# Side-chain preferences of a minibinder against a PC4 domain protein

The surface covered by the binder is a set of β-strands and adjoining loops on a Planctomycetales protein containing a transcriptional coactivator p15 (PC4) C-terminal domain. Variants of a helical, 92-residue minibinder are ranked here, each against the incumbent, the best design up to that step. All structures and outcomes are inferred from computational predictions rather than measured.

Target sequence: MTSSRKPDAKTASVPNNQPIETFRLRGVSASVFENQTDDDRPFYKVSLVRTYKDGDQFKTTSTFSRDDLPIVAHLAHQAWESILECEQEQRSSTNGD

Starting binder: RSYEEELLDAFDEVAAEQAAQGGRDLSEFVIQVIGLAFYYYLLVVEEEGDYDAAIRAYRRMKERARRYGPSISRAFTQLLDRLIREVEREKQ

Predicted structure:
């Protein structure tokens, strides 16, 4: 068993088309995806989506107005920190406790 | 018209759009469903404290996902089960 900082359930249950982590605030979410390079090194991508109601219909969009941008920046920062932690854990993987 | 029924209609609209595009990028469909699920969470949990409403709606989305074939149904079962567990944990 490794000393990974990721939950085992998240790692065991996450195919490439599922995020490993999602951050949300108001109607905006940022989802982190883990993929692999040809030489089996992980790399990460982040998708942002905004949800709103248009009358009685819920809709999603990948566009943001000016007043959404502080929220986007906050969520992007959270996603960035999460990715750095994942990458650090990979470089620090030893058989220590 | 209930928020739950509006959510399920939105799920079908997203799925129909994905199917019209040939269904090639399941990740885009997953991202849209995550957005719908979290906005619904905002409306029923954050606004009204009703964790059971979110859990029920997510279970109904899992049932609805069966309309779209076994690979899509499996992916959304995995996604929505994760979201349900998170909401159940928060309910405690």
């Amino acid at each position: 068993m490794t000393s990974s900082r990721k939950p085992d359930a998240k790692t065991a249950s996450v195919p490439n088309n599922q995020p490993i982590e999602t951050f949300r605030l108001r109607g905006v979410s940022a989802s982190v995806f883990e993929n692999q390079t040809d030489d089996d090194r992980p790399f990460y991508k982040v998708s942002l989506v905004r949800t709103y109601k248009d009358g009685d219909q819920f809709k999603t969009t990948s566009t943001f107005s000016r007043d959404d941008l502080p929220i986007v920046a906050h969520l992007a920062h959270q996603a960035w920190e999460s990715i750095l932690e994942c990458e650090q854990e990979q470089r620090s993987s030893t058989n220590g406790d | 018209r209930s928020y739950e029924e509006e959510l399920l209609d939105a799920f079908d609209e997203v799925a129909a759009e994905q199917a019209a595009q040939g269904g090639r990028d399941l990740s885009e469909f997953v991202i849209q469903v995550i957005g719908l699920a979290f906005y619904y969470y905002l409306l029923v949990v954050e606004e009204e404290g009703d964790y059971d409403a979110a859990i029920r709606a997510y279970r109904r989305m899992k049932e609805r996902a069966r309309r779209y074939g076994p690979s899509i149904s499996r992916a959304f079962t995995q996604l929505l089960d994760r979201l349900i567990r998170e909401v159940e944990r928060e309910k405690q």

## 1. Ile31→Ala

Ile31→Ala is predicted to stabilize the complex greatly. The starting design has no reliable placement, whereas the variant docks with Ala31, on helix 2, against target Phe33. A methyl group probably fits beside this ring where branched isoleucine cannot. The variant becomes the incumbent.

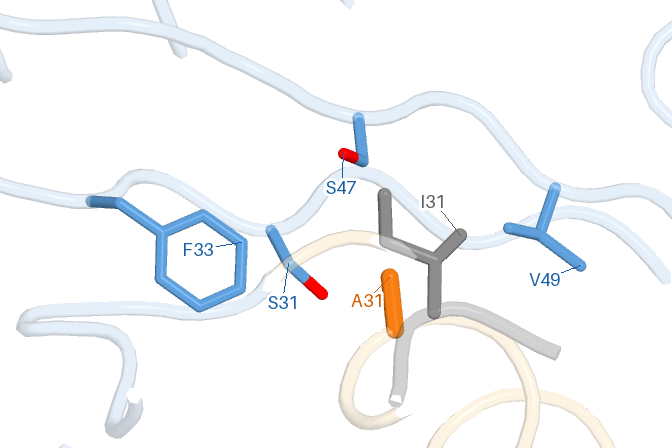
Ile31→Ala, with the old side chain in gray, the new in orange, and target Ser31, Phe33, Ser47 and Val49 in blue. Each close-up shows one of several predicted models, with close polar atoms joined by dashes; the text follows the consensus of the predictions, so the two can differ.

## 2. Tyr39→Gly

Predicted affinity following Tyr39→Gly is much lower. The helix 2 tyrosine lies against target Thr51, Tyr52 and Phe58, while glycine only grazes Thr51 and Phe58. Binder Gln32 also loses its hydrogen bond to target Thr60. Removing the ring likely leaves a gap and loosens the helix.

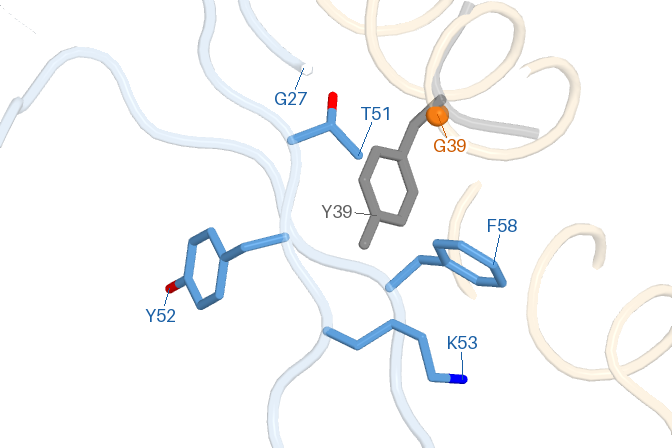
Tyr39→Gly with target Thr51, Tyr52 and Phe58.

## 3. Arg24→Leu/Leu79→Tyr

Introducing Arg24→Leu/Leu79→Tyr brings a steep decline in modelled binding. In the incumbent, loop residue Arg24 skims target Pro15 and Asn17, and Leu79 on helix 4 skims target Gln18. The variant cannot be placed reliably, which such marginal contacts do not explain.

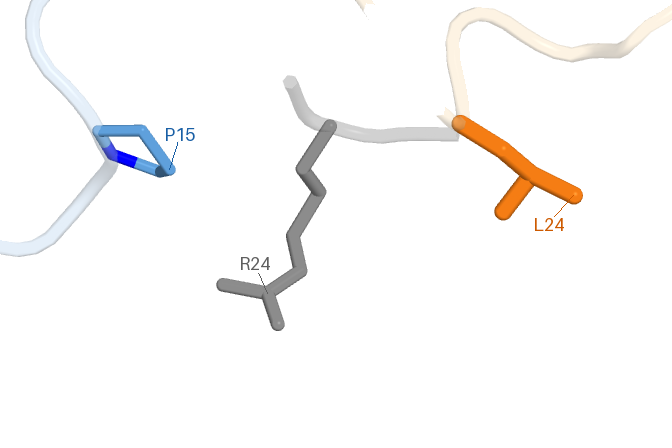
Arg24→Leu near target Pro15, with the variant superimposed on the earlier design's pose.

## 4. Glu6→Ile/Tyr39→Phe

Glu6→Ile/Tyr39→Phe leaves the computed stability of the complex about unchanged, and the incumbent stays. On helix 1, Ile6 gives up a salt bridge to target Lys53 but escapes the like charge of target Asp56, so the effects may cancel. Binder Phe39 keeps the tyrosine's packing partners, suggesting that the ring matters more than the hydroxyl.

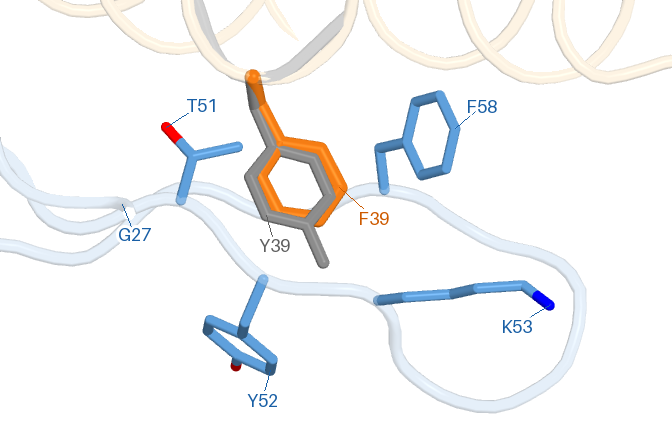
Tyr39→Phe with target Thr51, Tyr52, Lys53 and Phe58.

## 5. Glu46→Met

Expected affinity after Glu46→Met turns out far lower. Glu46, on helix 2, only brushes target Arg24, yet the variant has no dependable binding mode. Longer-range attraction to that arginine may matter, although the contacts alone do not account for the loss.

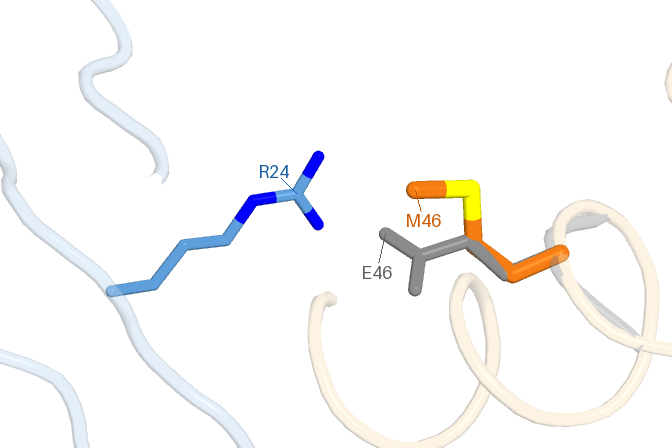
Glu46→Met near target Arg24, with the variant overlaid on the earlier design's pose.

## 6. Ala75→His

With Ala75→His comes a large decline in predicted binding. Ala75, on helix 4, makes a backbone hydrogen bond to target Gln18, whereas histidine bonds to target Asn17. Binder Leu26 loses its own bond to Asn17, and binder Gln78 leaves Gln18, so the larger ring appears to disturb the fit along this target loop.

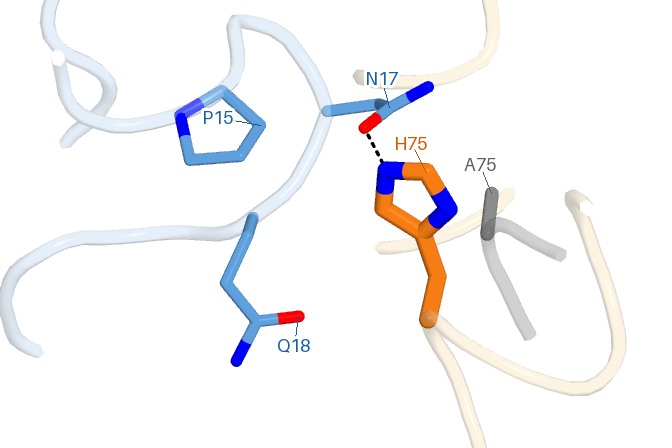
Ala75→His with target Pro15, Asn17 and Gln18.

## 7. Arg82→Val

Arg82→Val destabilizes the modelled complex. The helix 4 arginine lightly touches target Gln18 and Pro19, and valine reaches only Gln18. Binder Asp25, Leu26 and Gln78 lose contacts with the same loop, perhaps an indirect result of removing a long, positive side chain.

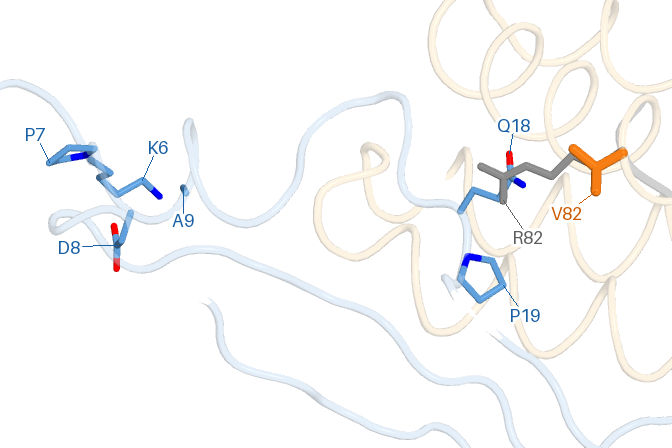
Arg82→Val with target Asp8, Gln18 and Pro19.

## 8. Glu86→Ser

Computed affinity following Glu86→Ser is lower. Neither side chain at this helix 4 position contacts the target consistently, but the binder loses contacts with target Pro15 and Asn17. Serine's weaker helix preference is a possible cause; the contacts offer no direct one.

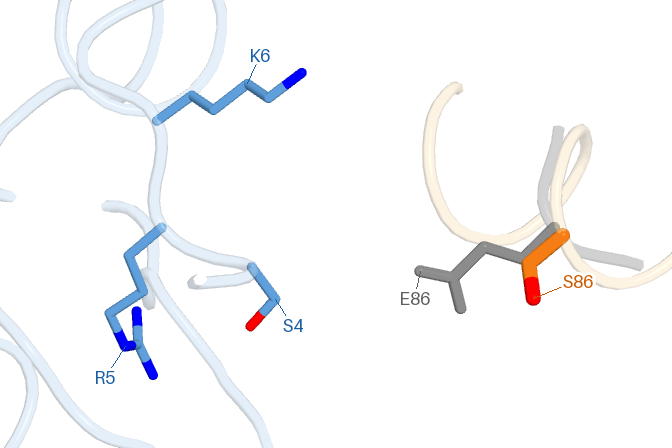
Glu86→Ser with target Ser4, Arg5 and Lys6.

## 9. Leu43→Tyr/Arg82→Glu

Introducing Leu43→Tyr/Arg82→Glu gives a decline in predicted binding. On helix 2, Tyr43 retains leucine's contact with target Phe58 and adds target Lys53. Glu82, however, loses arginine's light touch on the target, and binder Ala75 no longer bonds to target Gln18. This echoes step 7, though neither swap is isolated.

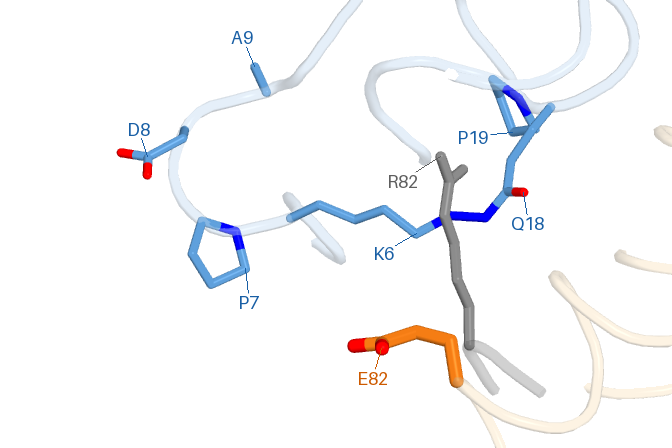
Arg82→Glu with target Asp8, Gln18 and Pro19.

## 10. Tyr3→Trp/Val30→Tyr

Tyr3→Trp/Val30→Tyr is expected to destabilize the complex severely. Position 3, on helix 1, moves from target Lys53 to Phe58. On helix 2, Tyr30 keeps valine's partners, target Asn17 and Phe33, and hydrogen bonds to the backbone of target Asn16. Binder Ala31, however, comes off Phe33, suggesting that added bulk prevents a close approach.

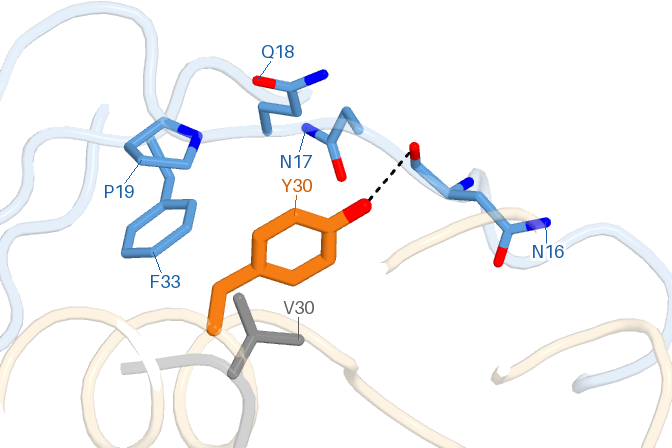
Val30→Tyr with target Asn16, Asn17 and Phe33.

## 11. Arg1→Ile/Glu6→Arg

Modelled affinity after Arg1→Ile/Glu6→Arg turns out lower. Ile1 loses the binder terminus's faint contact with target Asp56, while Arg6 forms a salt bridge to Asp56 in place of glutamate's to target Lys53. Helix 2 loses packing on target Thr22 and Ser29, which may outweigh the new charge pair.

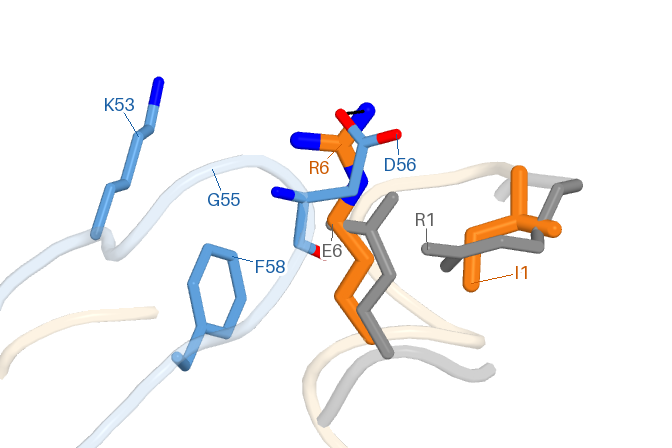
Arg1→Ile/Glu6→Arg with target Lys53, Asp56 and Phe58.

## 12. Ile34→Thr/Leu42→Asp

With Ile34→Thr/Leu42→Asp comes an improvement in predicted binding. Both swaps lie on helix 2. Thr34 stays against target Thr22 but releases target Pro19, and Asp42 trades leucine's packing on target Arg26 for a salt bridge with target Arg24. Polar side chains plausibly suit this polar, basic patch, although the credit cannot be divided. Both swaps are carried forward.

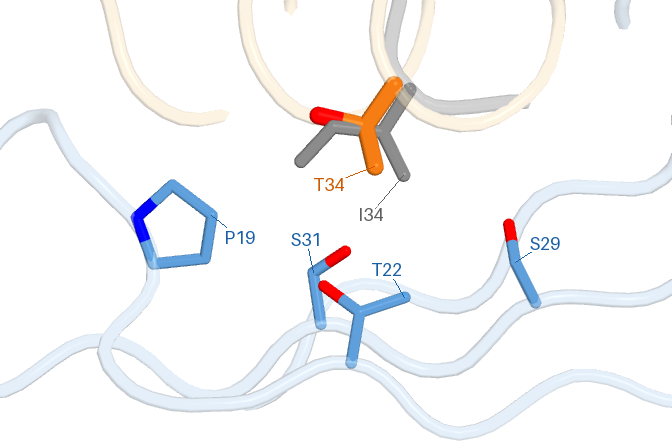
Ile34→Thr with target Pro19, Thr22, Ser29 and Ser31.

## 13. Gln32→Lys/Gln78→Arg

Gln32→Lys/Gln78→Arg destabilizes the computed complex relative to the new incumbent. Position 32 on helix 2 still meets target Thr60, position 78 on helix 4 still meets target Gln18, and contacts appear elsewhere. The added positive charge may be unfavorable, but the contacts leave the result unexplained.

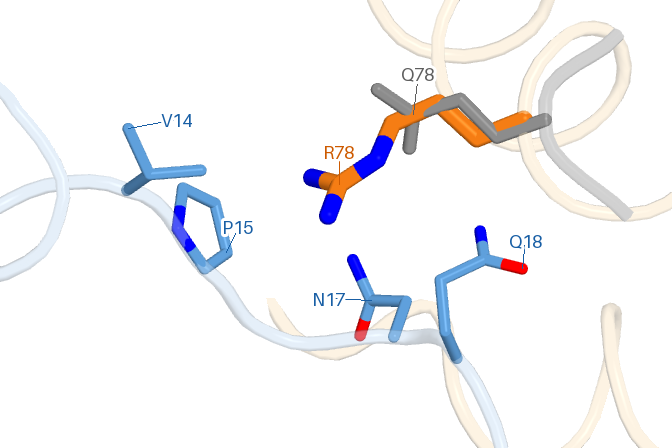
Gln78→Arg with target Pro15, Asn17 and Gln18.

## 14. Tyr39→Phe/Leu79→Val

Predicted affinity following Tyr39→Phe/Leu79→Val is lower. Phe39 preserves the ring's contacts, though binder Leu43 leaves target Phe58. The incumbent's Leu79 makes a backbone hydrogen bond to target Gln18, whereas Val79 merely grazes target Pro19. Since Phe39 is tolerated in the pairing of step 4, valine, a poorer helix former, is the likelier cause.

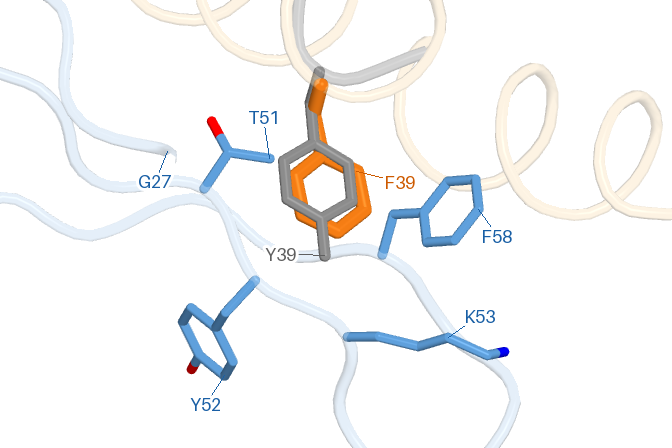
Tyr39→Phe with target Gly27, Thr51, Tyr52 and Phe58.

## 15. Glu6→Asp/Leu7→Phe

Introducing Glu6→Asp/Leu7→Phe produces a decline in modelled binding. The shorter Asp6 loses the salt bridge to target Lys53 while remaining against target Asp56 and Phe58. Its helix 1 neighbor Phe7, like leucine, rests on Phe58. An acid without its partner may be costly, and the added ring finds no new partner.

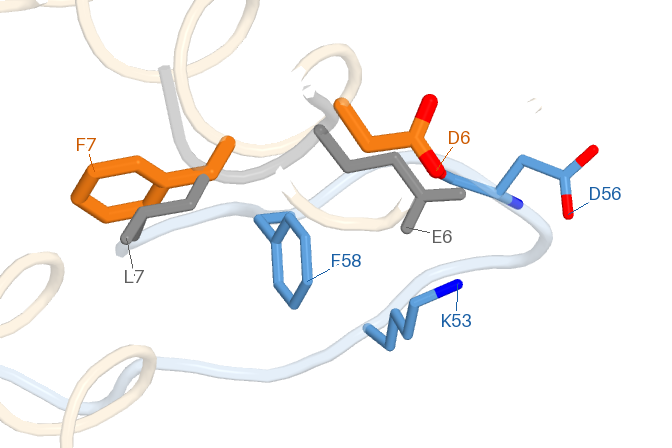
Glu6→Asp/Leu7→Phe with target Lys53, Asp56 and Phe58.

## 16. Gln32→Thr/Leu36→Asn

Gln32→Thr/Leu36→Asn is predicted to destabilize the complex sharply. Both original residues cover target Thr60 from successive turns of helix 2, and the variant has no trustworthy docking position. The replacements may cover the threonine poorly, and both favor helices less.

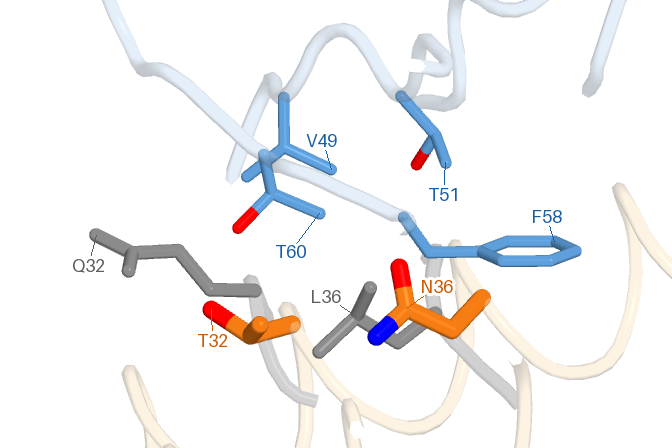
Gln32→Thr/Leu36→Asn with target Val49, Thr51, Phe58 and Thr60.

## 17. Ser27→Gln

Expected affinity after Ser27→Gln is essentially unchanged. On helix 2, glutamine keeps serine's contact with target Phe33 and adds hydrogen bonds to target Asn35 and the backbone of target Asn16. These may simply replace bonds to water. The swap is not retained.

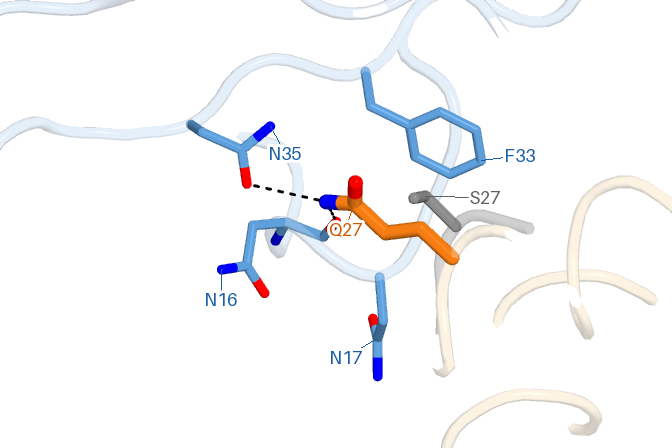
Ser27→Gln with target Asn16, Phe33 and Asn35.

## 18. Glu6→Met/Tyr41→Leu

With Glu6→Met/Tyr41→Leu comes an improvement in computed binding. Met6 forfeits the salt bridge but lies along target Lys53, Asp56, Gln57 and Phe58 without charge repulsion, and binder Gln32 hydrogen bonds to target Thr60. On helix 2, Leu41 only brushes target Arg24, as tyrosine does. Methionine thus seems the likelier contributor, though it is not tested alone. Both swaps enter the incumbent.

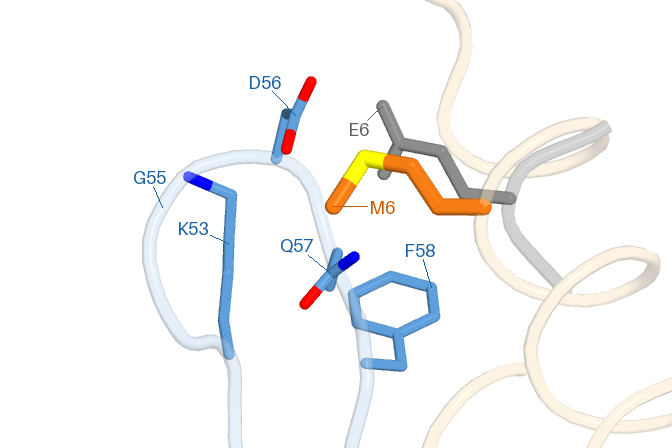
Glu6→Met with target Lys53, Asp56, Gln57 and Phe58.

## 19. Leu26→Tyr/Gly35→Leu

Leu26→Tyr/Gly35→Leu greatly destabilizes the modelled complex. Either residue at binder position 26 scarcely reaches target Asn17. Gly35 makes a backbone hydrogen bond to target Thr51, whereas leucine puts a side chain against target Ser29, Val49, Arg50 and Thr51. Binder Thr34 and Tyr39 lose target Thr22 and Tyr52, respectively, as though leucine wedges helix 2 away from the strands.

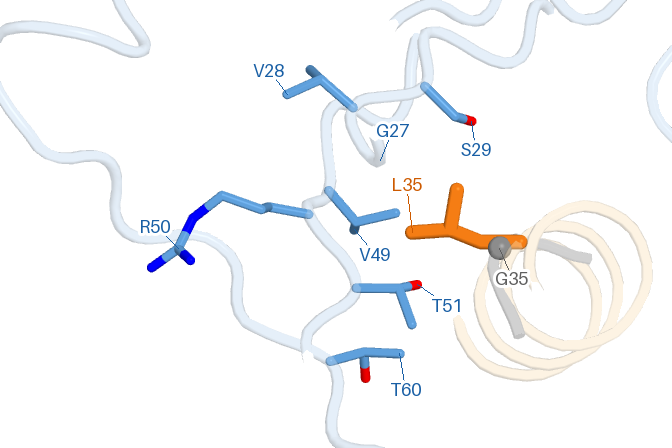
Gly35→Leu with target Ser29, Val49, Arg50 and Thr51.

## The preferred design and its interface

The best design is the incumbent from step 18, which carries Glu6→Met/Ile31→Ala/Ile34→Thr/Tyr41→Leu/Leu42→Asp. It ranks far above the start, and its interface is predicted with confidence.

Final binder: RSYEEMLLDAFDEVAAEQAAQGGRDLSEFVAQVTGLAFYYLDLVVEEEGDYDAAIRAYRRMKERARRYGPSISRAFTQLLDRLIREVEREKQ

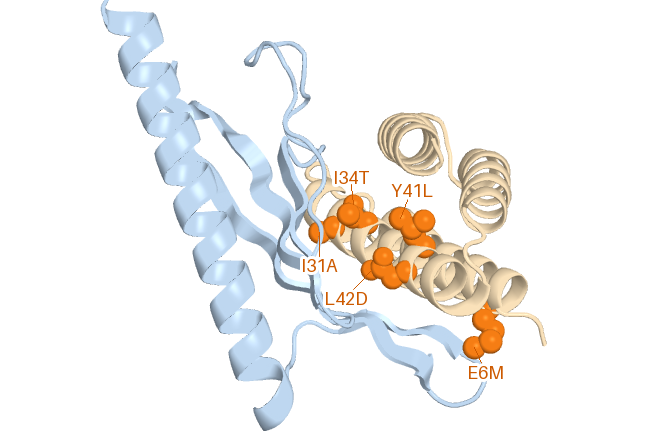
The whole final complex, with the target in pale blue, the binder in pale orange and side chains that differ from the start as orange spheres.

The predictions favor a binder whose helix 2 lies close against the strands. That appears to require small residues at binder positions 31 and 35, facing target Phe33 and Thr51, and an aromatic ring at 39 against target Thr51, Tyr52 and Phe58. Binder Gln32 and Leu36 cover target Thr60, while the polar Thr34 and acidic Asp42, favored as a pair, meet target Thr22 and Arg24.

On the flanks, the predictions lean toward a long, uncharged side chain at binder position 6, joining Tyr3, Leu7, Ala10 and Leu43 around target Phe58. They also favor keeping binder Ala75, Gln78 and Leu79 against target Gln18. The changes to avoid are added bulk at binder positions 31 and 75, and probably at 30 and 35, along with removal of the binder's charged Glu46, Arg82 or Glu86, which seem to matter despite little direct contact with the target.